Target, a bacterial endonuclease (possibly one domain of it): MKHWFVYMVRCADRSLYTGIATDVDRRVEEHNSTGNLGAKYTRARQPVNLVYSETAESRSEASKREYKIKKMTKLAKEKLITST

Starting binder, a 119-residue nanobody: QVQLVESGGGLVQAGGSLRLSCGASGTFLRIYNTGWYRQASGKQRELVASIERSGITEYADSVKGRFTISRDNAKNTVYLQMNSLKPEDTAVYYCKALIFDRGRSDHYWGQGTQVTVSS

Predicted starting complex, target first:
């Protein structure tokens, strides 16, 4: 059974990056790797640390939720991290 | 199954100190973002302090300078040192942690520990 997650990482410059994955721990390791496995944004801002994760019912639902989170203000994202 | 266990609550006089502990049970766990929350009778639960795996902390204004959150990753434990306690700090204190366990990341809450500050 494949579970989808929507997650946020805190980057070294304190910014937040949002993504989806089926294995969040491995994805965070990829973001912190020296190769091309992470994203351009996080590769420039290593190290990153997981600060938020939520389950989603499907890849489609994870993508919709990721989009909504990306559109949030930094303050709203910070409240989501601490309130959940 | 992962459990968070709070300890260190109790009755203390105003001006006193308490140290709360929140331990995670289980092997091969990674603890990420962890926070202490409190709920006074008849009030909404509020964030008191949080700490990220990197060590970055955040505090509610009402406790800044009096409370200190810390973590010991080797012991999978997070602490809340509460100094200069006031009657207004009386509440049930809960810890909450984002924990990675065996391919799954999820949020876990403790059952709560009562802190009572007498005048």
């Amino acid at each position: 059974m494949k579970h989808w997650f929507v997650y946020m990482v805190r980057c070294a410059d304190r910014s937040l990056y949002t993504g989806i994955a089926t294995d969040v721990d491995r994805r965070v390791e990829e973001h912190n790797s020296t190769g091309n496995l992470g994203a351009k944004y996080t590769r420039a801002r290593q190290p990153v640390n997981l600060v938020y994760s939520e389950t989603a019912e499907s890849r489609s639902e994870a993508s919709k939720r990721e989009y909504k989170i990306k559109k949030m203000t930094k303050l709203a994202k910070e409240k989501l991290i601490t309130s959940t | 199954q992962v459990q968070l266990v709070e300890s260190g609550g109790g009755l203390v006089q105003a001006g006193g100190s308490l140290r709360l502990s929140c331990g995670a049970s289980g092997t091969f766990l990674r603890i990420y973002n962890t926070g202490w929350y409190r709920q006074a009778s008849g009030k909404q639960r509020e964030l008191v302090a949080s700490i990220e795996r990197s060590g970055i902390t955040e505090y509610a204004d009402s406790v800044k300078g009096r409370f200190t959150i810390s973590r010991d990753n080797a012991k999978n434990t997070v602490y809340l040192q509460m100094n200069s306690l006031k009657p207004e700090d009386t509440a049930v204190y809960y810890c909450k942690a984002l924990i990675f366990d065996r391919g799954r990341s999820d949020h876990y809450w403790g059952q709560g520990t009562q802190v009572t500050v007498s005048s």

The site spans the target's Leu50–Ser53 strand, nearby Arg10, a helix bearing Asp25 and Glu29, and the C-terminal end around Thr82. The nanobody meets it with all three CDR loops and part of its framework. Numbering is sequential along each chain and follows no antibody scheme. All structures and changes in binding described here are predicted, not measured. Each candidate edits the best binder so far, called the parent sequence, and is compared with it.

The first candidate carries S54D in CDR2, where serine only grazes target Asn49. The edit is predicted to stabilize binding and is kept. Asp54 forms a salt bridge with target Arg14, as does binder Glu52, and binder Asn33 gains a hydrogen bond to the backbone of target Val51. A second acid probably suits this arginine-bearing patch.

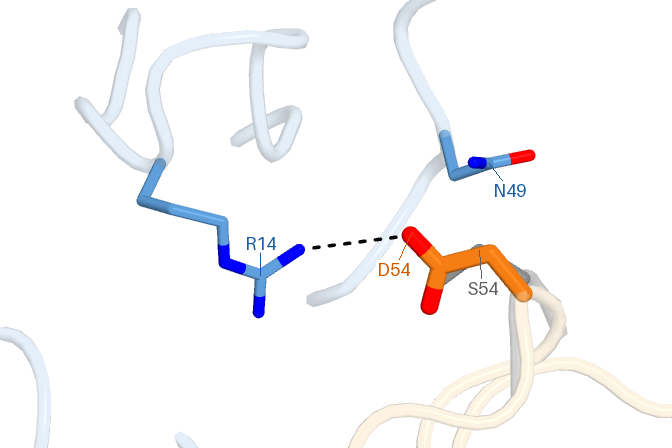
S54D with target Arg14 and Asn49, showing the old side chain in gray, the new one in orange and target residues in blue. These views use one predicted model apiece and draw its polar contacts as dashes; the text counts only contacts that most of the models share.

The next candidate pairs Y32R with I56V. Tyr32 in CDR1 hydrogen-bonds to target Asp25 and lies against target Leu50, while Ile56 in CDR2 rests on target Arg14. Binding-wise, the variant is predicted to be severely impaired, and it is dropped. No reliable bound arrangement emerges. Losing the ring over Leu50 is a plausible cause, although the edits are not separated.

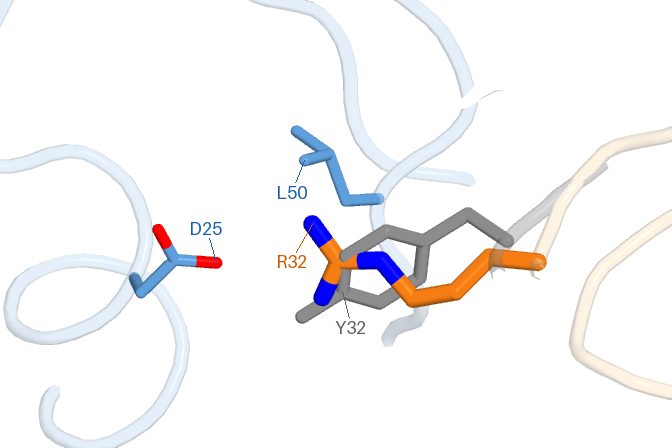
Y32R overlaid on the parent's pose, with target Asp25 and Leu50.

F100N replaces a CDR3 phenylalanine that sits against target Asp25. Under this edit, predicted binding is essentially unaffected, and the parent sequence stays. Asn100 touches the same aspartate, suggesting that the ring contributes little beside this charged residue.

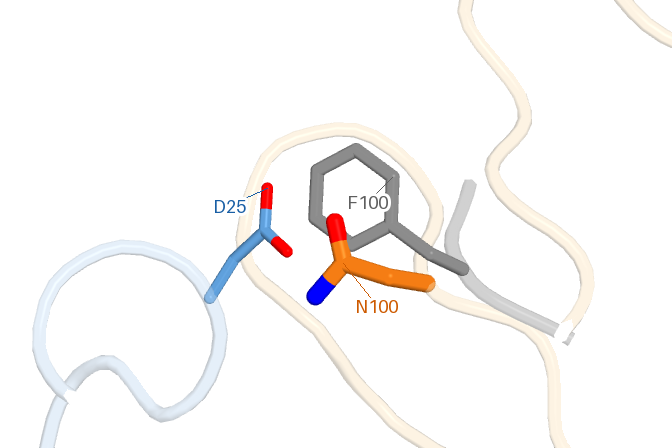
F100N with target Asp25.

N33R alters a CDR1 asparagine that contacts target Val51 and hydrogen-bonds to its backbone. The prediction is strongly stabilizing for binding, and the edit is adopted. Arg33 reaches target Ile81 and Thr82. Its long side chain probably bridges a gap to the C-terminal helix that asparagine cannot span.

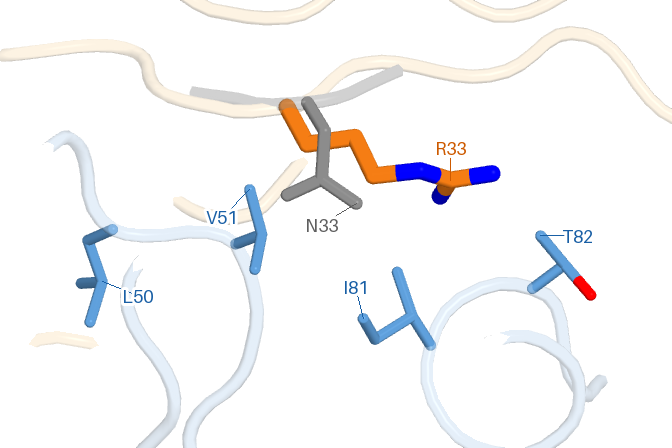
N33R with target Leu50, Val51, Ile81 and Thr82.

Y32W and R53G come together. Tyr32 contacts target Asp25 and Leu50, and Arg53 in CDR2 brushes target Asn49. In modelled binding, the variant is improved, and both edits are carried forward. Trp32 gives up the Asp25 hydrogen bond but covers target Val28, Asn49 and Leu50. The Gly53 backbone hydrogen-bonds to Asn49, which binder Asp54 now also touches. Broader ring packing and a closer CDR2 could each contribute.

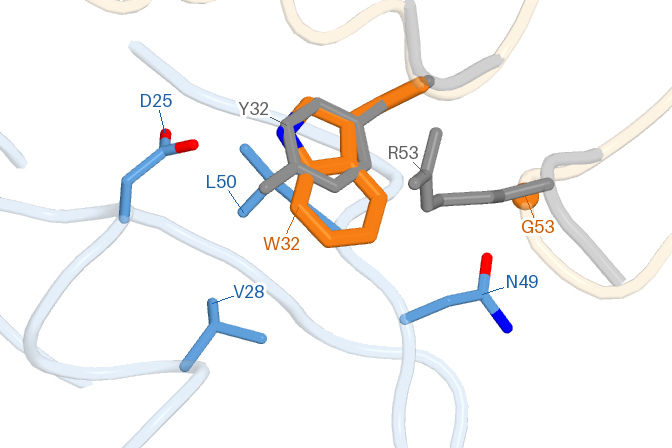
Y32W and R53G with target Asp25, Val28, Asn49 and Leu50.

R33I is combined with D54S. Arg33 now lies against target Val51 and Ile81, and Asp54 pairs with target Arg14 and touches target Asn49. Under these edits, predicted binding is far worse, and the candidate is discarded. The complex has no dependable model. Each edit removes a side chain that earlier brought a gain, so either could be responsible.

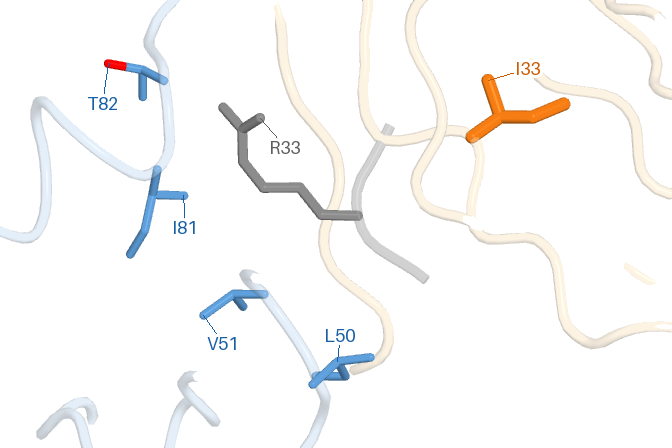
R33I overlaid on the parent's pose, with target Leu50, Val51, Ile81 and Thr82.

E52Q changes the CDR2 glutamate that forms salt bridges with target Arg10 and Arg14 and contacts target Val51. The computed effect on binding is strongly destabilizing, so Glu52 remains. The variant cannot be placed on the target with confidence. Glutamine has nearly the same shape as glutamate, which points to the negative charge as the property that matters.

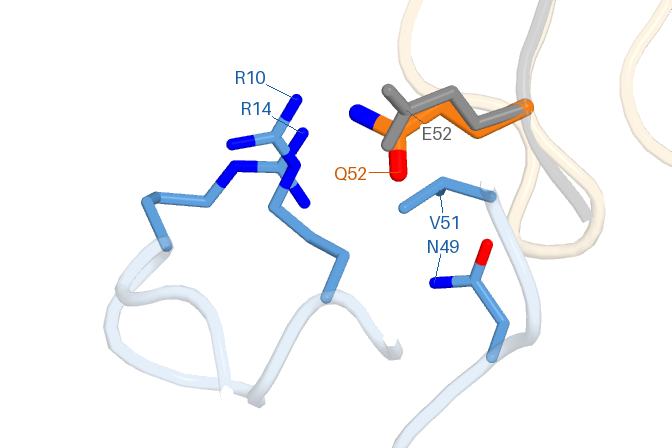
E52Q overlaid on the parent's pose, with target Arg10, Arg14, Asn49 and Val51.

R33E reverses the charge of the residue resting on target Val51 and Ile81. Binding-wise, this variant is expected to be heavily impaired, and it is rejected. Its position on the target is unresolved. A shorter, acidic side chain probably cannot reproduce the reach of arginine and may be costly to bury against nonpolar residues.

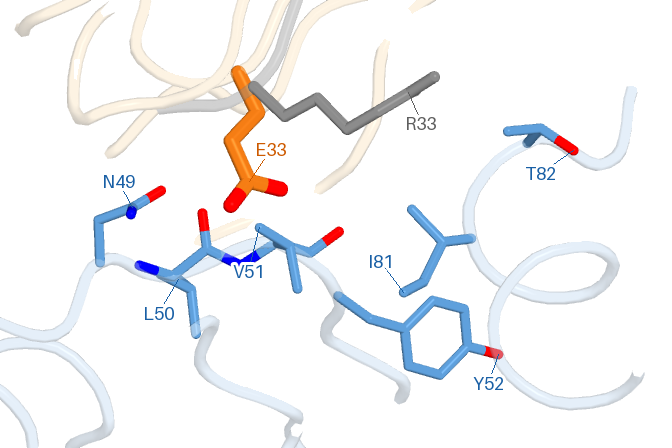
R33E overlaid on the parent's pose, with target residues including Val51, Ile81 and Thr82.

Another candidate joins G53D to F100I. The Gly53 backbone bonds to target Asn49, and Phe100 contacts target Asp25. With this pair, modelled binding is much worse, and neither edit is kept. No credible complex results. Since position 100 tolerates asparagine, suspicion falls on placing a third acid between binder Glu52 and Asp54, though the branched isoleucine is not excluded.

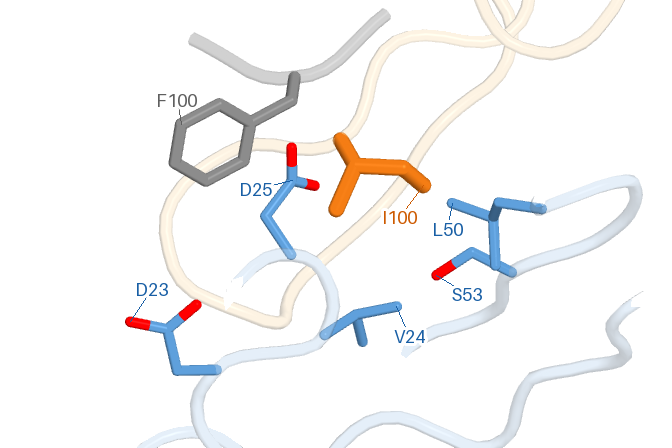
F100I overlaid on the parent's pose, with target residues including Val24, Asp25 and Leu50.

G53E accompanies L98M. Gly53 holds its backbone bond to target Asn49, while Leu98 in CDR3 lies across target Leu50, Val51 and Tyr52. The pair is predicted to destabilize binding greatly and is set aside. The binding mode is again uncertain. An acid at position 53 is common to this candidate and the previous one, but methionine may also fit the strand less well than leucine.

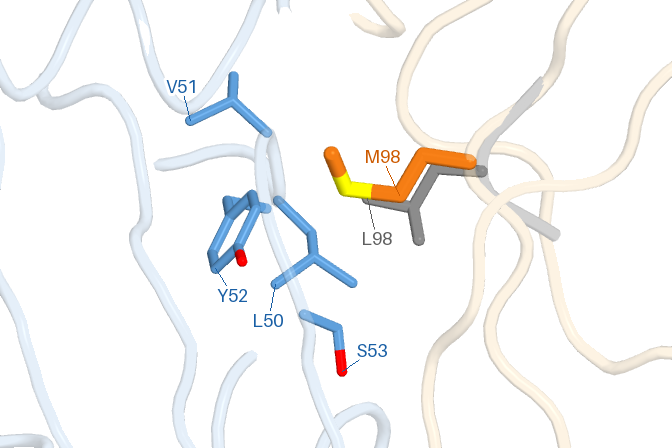
L98M overlaid on the parent's pose, with target Leu50, Val51, Tyr52 and Ser53.

R30Y edits a CDR1 arginine that begins with salt bridges to target Asp25 and Glu29 but only skims Asp25 in the parent sequence. The variant's predicted binding is sharply impaired, and Arg30 stays. No trustworthy pose is obtained. So slight a contact does not explain the loss, although longer-range attraction to the acidic helix may matter.

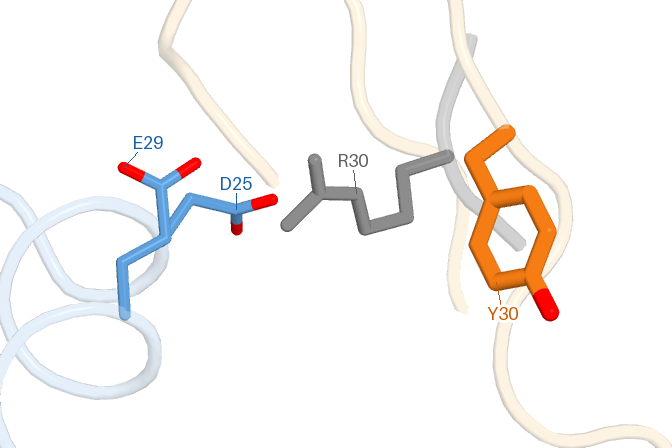
R30Y overlaid on the parent's pose, with target Asp25 and Glu29.

W32L substitutes the tryptophan covering target Val28, Asn49 and Leu50. Under W32L, computed binding is far worse, and the edit is not retained. Leu32 touches target Leu50 and Val51, and the binder shifts. Despite some new contacts, binder Tyr37 loses its hydrogen bond to the backbone of target Thr82, and binder Glu52 approaches the like-charged target Glu78. Leucine appears too small to maintain the original seating.

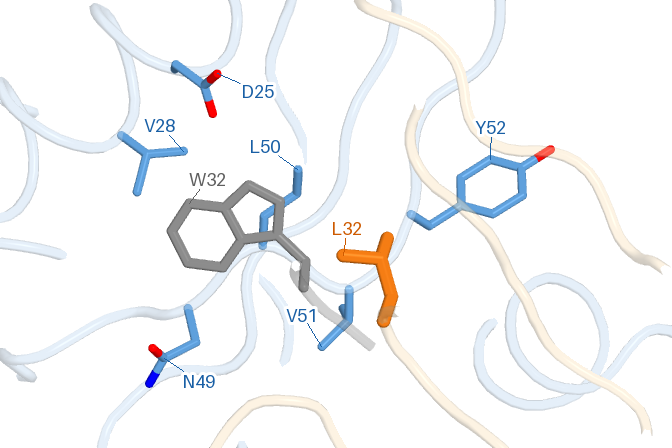
W32L with target residues including Val28, Asn49, Leu50 and Val51.

W32K puts lysine in place of the same ring over target Val28, Asn49 and Leu50. The predicted verdict is strongly destabilizing for binding, so Trp32 is preserved. Lys32 makes only marginal contact with Leu50, and binder Tyr37 and Arg45 lose touch with target Thr84. The position seems to need a broad aromatic face, even with target Asp25 nearby to attract a positive charge.

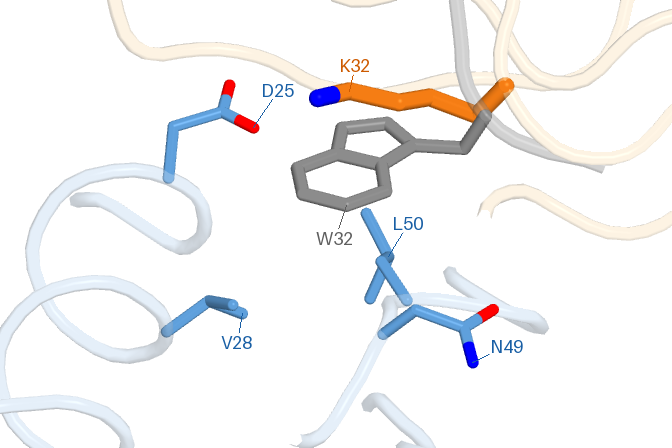
W32K with target Asp25, Val28, Asn49 and Leu50.

G103R adds a long side chain in CDR3, where glycine lightly touches target Phe5 and Thr22. Binding-wise, the variant is predicted to be about unchanged, and the parent sequence stands. Arg103 makes no persistent target contact and probably remains in solvent.

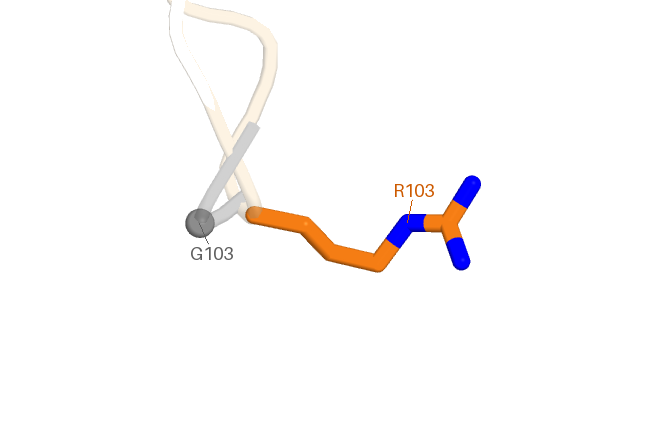
G103R, with no target residue close enough to be drawn.

D54Y is tested with S105N. Asp54 contacts target Arg14 and Asn49. Ser105 in CDR3 hydrogen-bonds to target Asp25 and, through its backbone, to target Ser53. Under the two edits, expected binding is much worse, and both are discarded. The complex is not confidently defined. Tyrosine cannot form the Arg14 salt bridge, and asparagine may disturb the serine's bonds, but their shares are unknown.

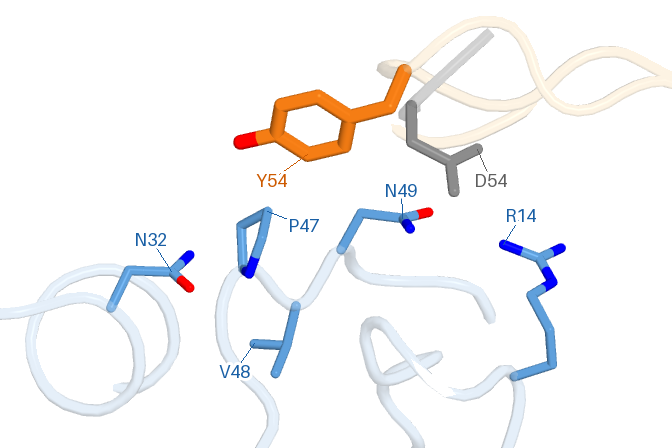
D54Y overlaid on the parent's pose, with target residues including Arg14, Val48 and Asn49.

I56V and F100A shorten the residues lying against target Arg14 and Asp25, respectively. The combination is predicted to stabilize binding and becomes the parent sequence. Val56 still rests on Arg14, Ala100 scarcely reaches Asp25, and binder Ser105 gains contact with target Val24. Less bulk may let CDR3 settle closer, though neither edit is isolated. The result also suggests that Y32R caused the earlier loss when paired with I56V.

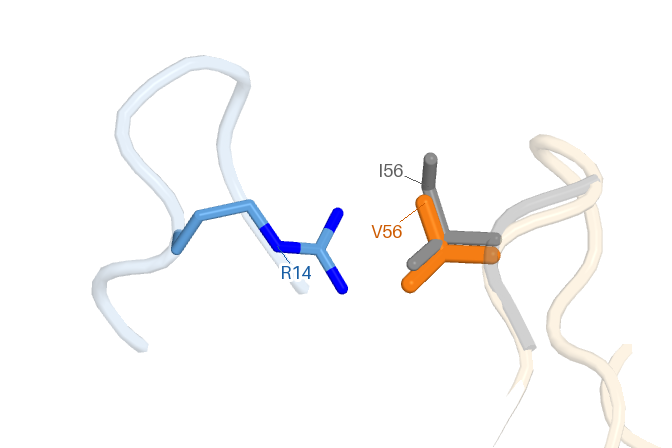
I56V with target Arg14.

L98I exchanges the leucine spanning target Leu50, Val51 and Tyr52 for its isomer. In predicted binding, the variant is severely impaired, and Leu98 is retained. Ile98 touches only Val51. Binder Arg33 also loses its hydrogen bond to the backbone of target Ile81 and its contact with target Thr82. Branching nearer the backbone probably spoils the fit to the strand and unsettles neighboring contacts.

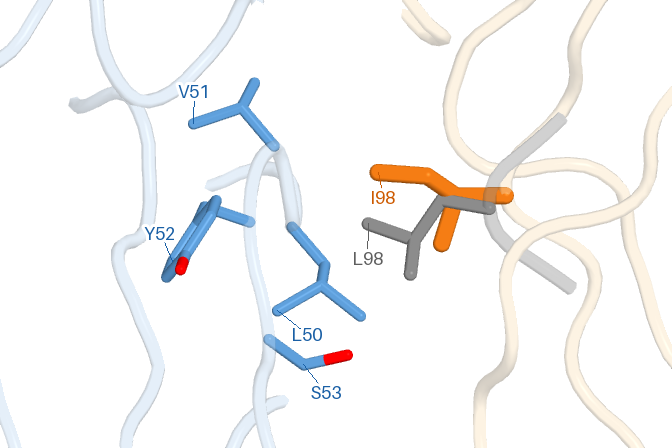
L98I with target Leu50, Val51, Tyr52 and Ser53.

E52L is paired with A100V. Glu52 bridges target Arg10 and Arg14 and touches target Val51, while Ala100 sits at the edge of target Asp25. Under this pair, predicted binding is far worse, and the candidate is dropped. Leu52 contacts target Arg10, Asn49 and Val51 without salt bridges, and Val100 meets Asp25. Binder Lys96 and Ser105 gain hydrogen bonds, but binder Arg33 loses its bond to target Ile81. Given E52Q, the missing charge is the likelier cause.

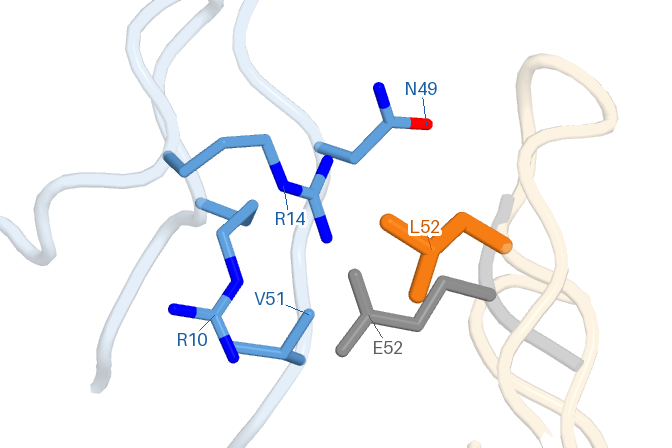
E52L with target Arg10, Arg14, Asn49 and Val51.

G53Y places a ring on the residue whose backbone bonds to target Asn49. The computed effect on binding is roughly neutral, and the edit is not adopted. Tyr53 lies against Asn49, and binder Arg30 regains salt bridges with target Asp25 and Glu29. However, binder Asp54 leaves Asn49, and binder Ser105 loses its bond to Asp25. These changes may cancel. Bulk is tolerated here, so the losses with acids at this position are unlikely to reflect size alone.

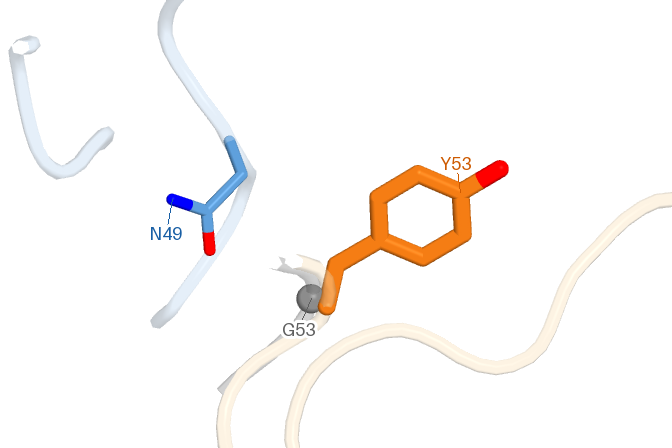
G53Y with target Asn49.

The best design carries Y32W, N33R, R53G, S54D, I56V and F100A. Its modelled interface is confident, and its predicted binding is far better than that of the starting nanobody.

Final sequence: QVQLVESGGGLVQAGGSLRLSCGASGTFLRIWRTGWYRQASGKQRELVASIEGDGVTEYADSVKGRFTISRDNAKNTVYLQMNSLKPEDTAVYYCKALIADRGRSDHYWGQGTQVTVSS

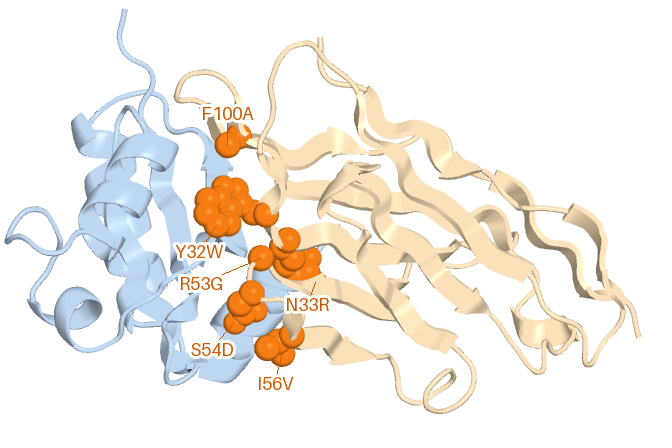
The final complex, with the target in pale blue, the binder in pale orange and side chains that differ from the start as orange spheres.

Against this target, the predictions favor a nonpolar center flanked by matched charges. The center needs a broad aromatic at binder position 32, preferably tryptophan, over target Val28, Asn49 and Leu50, and leucine at 98 across target Leu50–Tyr52. Arginine at 33 extends the interface to target Ile81 and Thr82, beside framework contacts from binder Tyr37, Arg45 and Leu47. Target Arg10 and Arg14 call for glutamate at 52, with aspartate at 54 reinforcing the Arg14 pairing. Binder Arg30 is best left near the acidic helix, and binder Ser105 and His107 supply hydrogen bonds to target Ser53.

Position 53 accepts glycine or tyrosine, position 103 accepts glycine or arginine, and valine at 56 with alanine at 100 is favored as a pair. The predictions argue against neutralizing position 52, placing a nonaromatic residue at 32, replacing arginine at 30 or 33, and using isoleucine at 98. Acids at 53 are also suspect, although they appear only alongside other edits.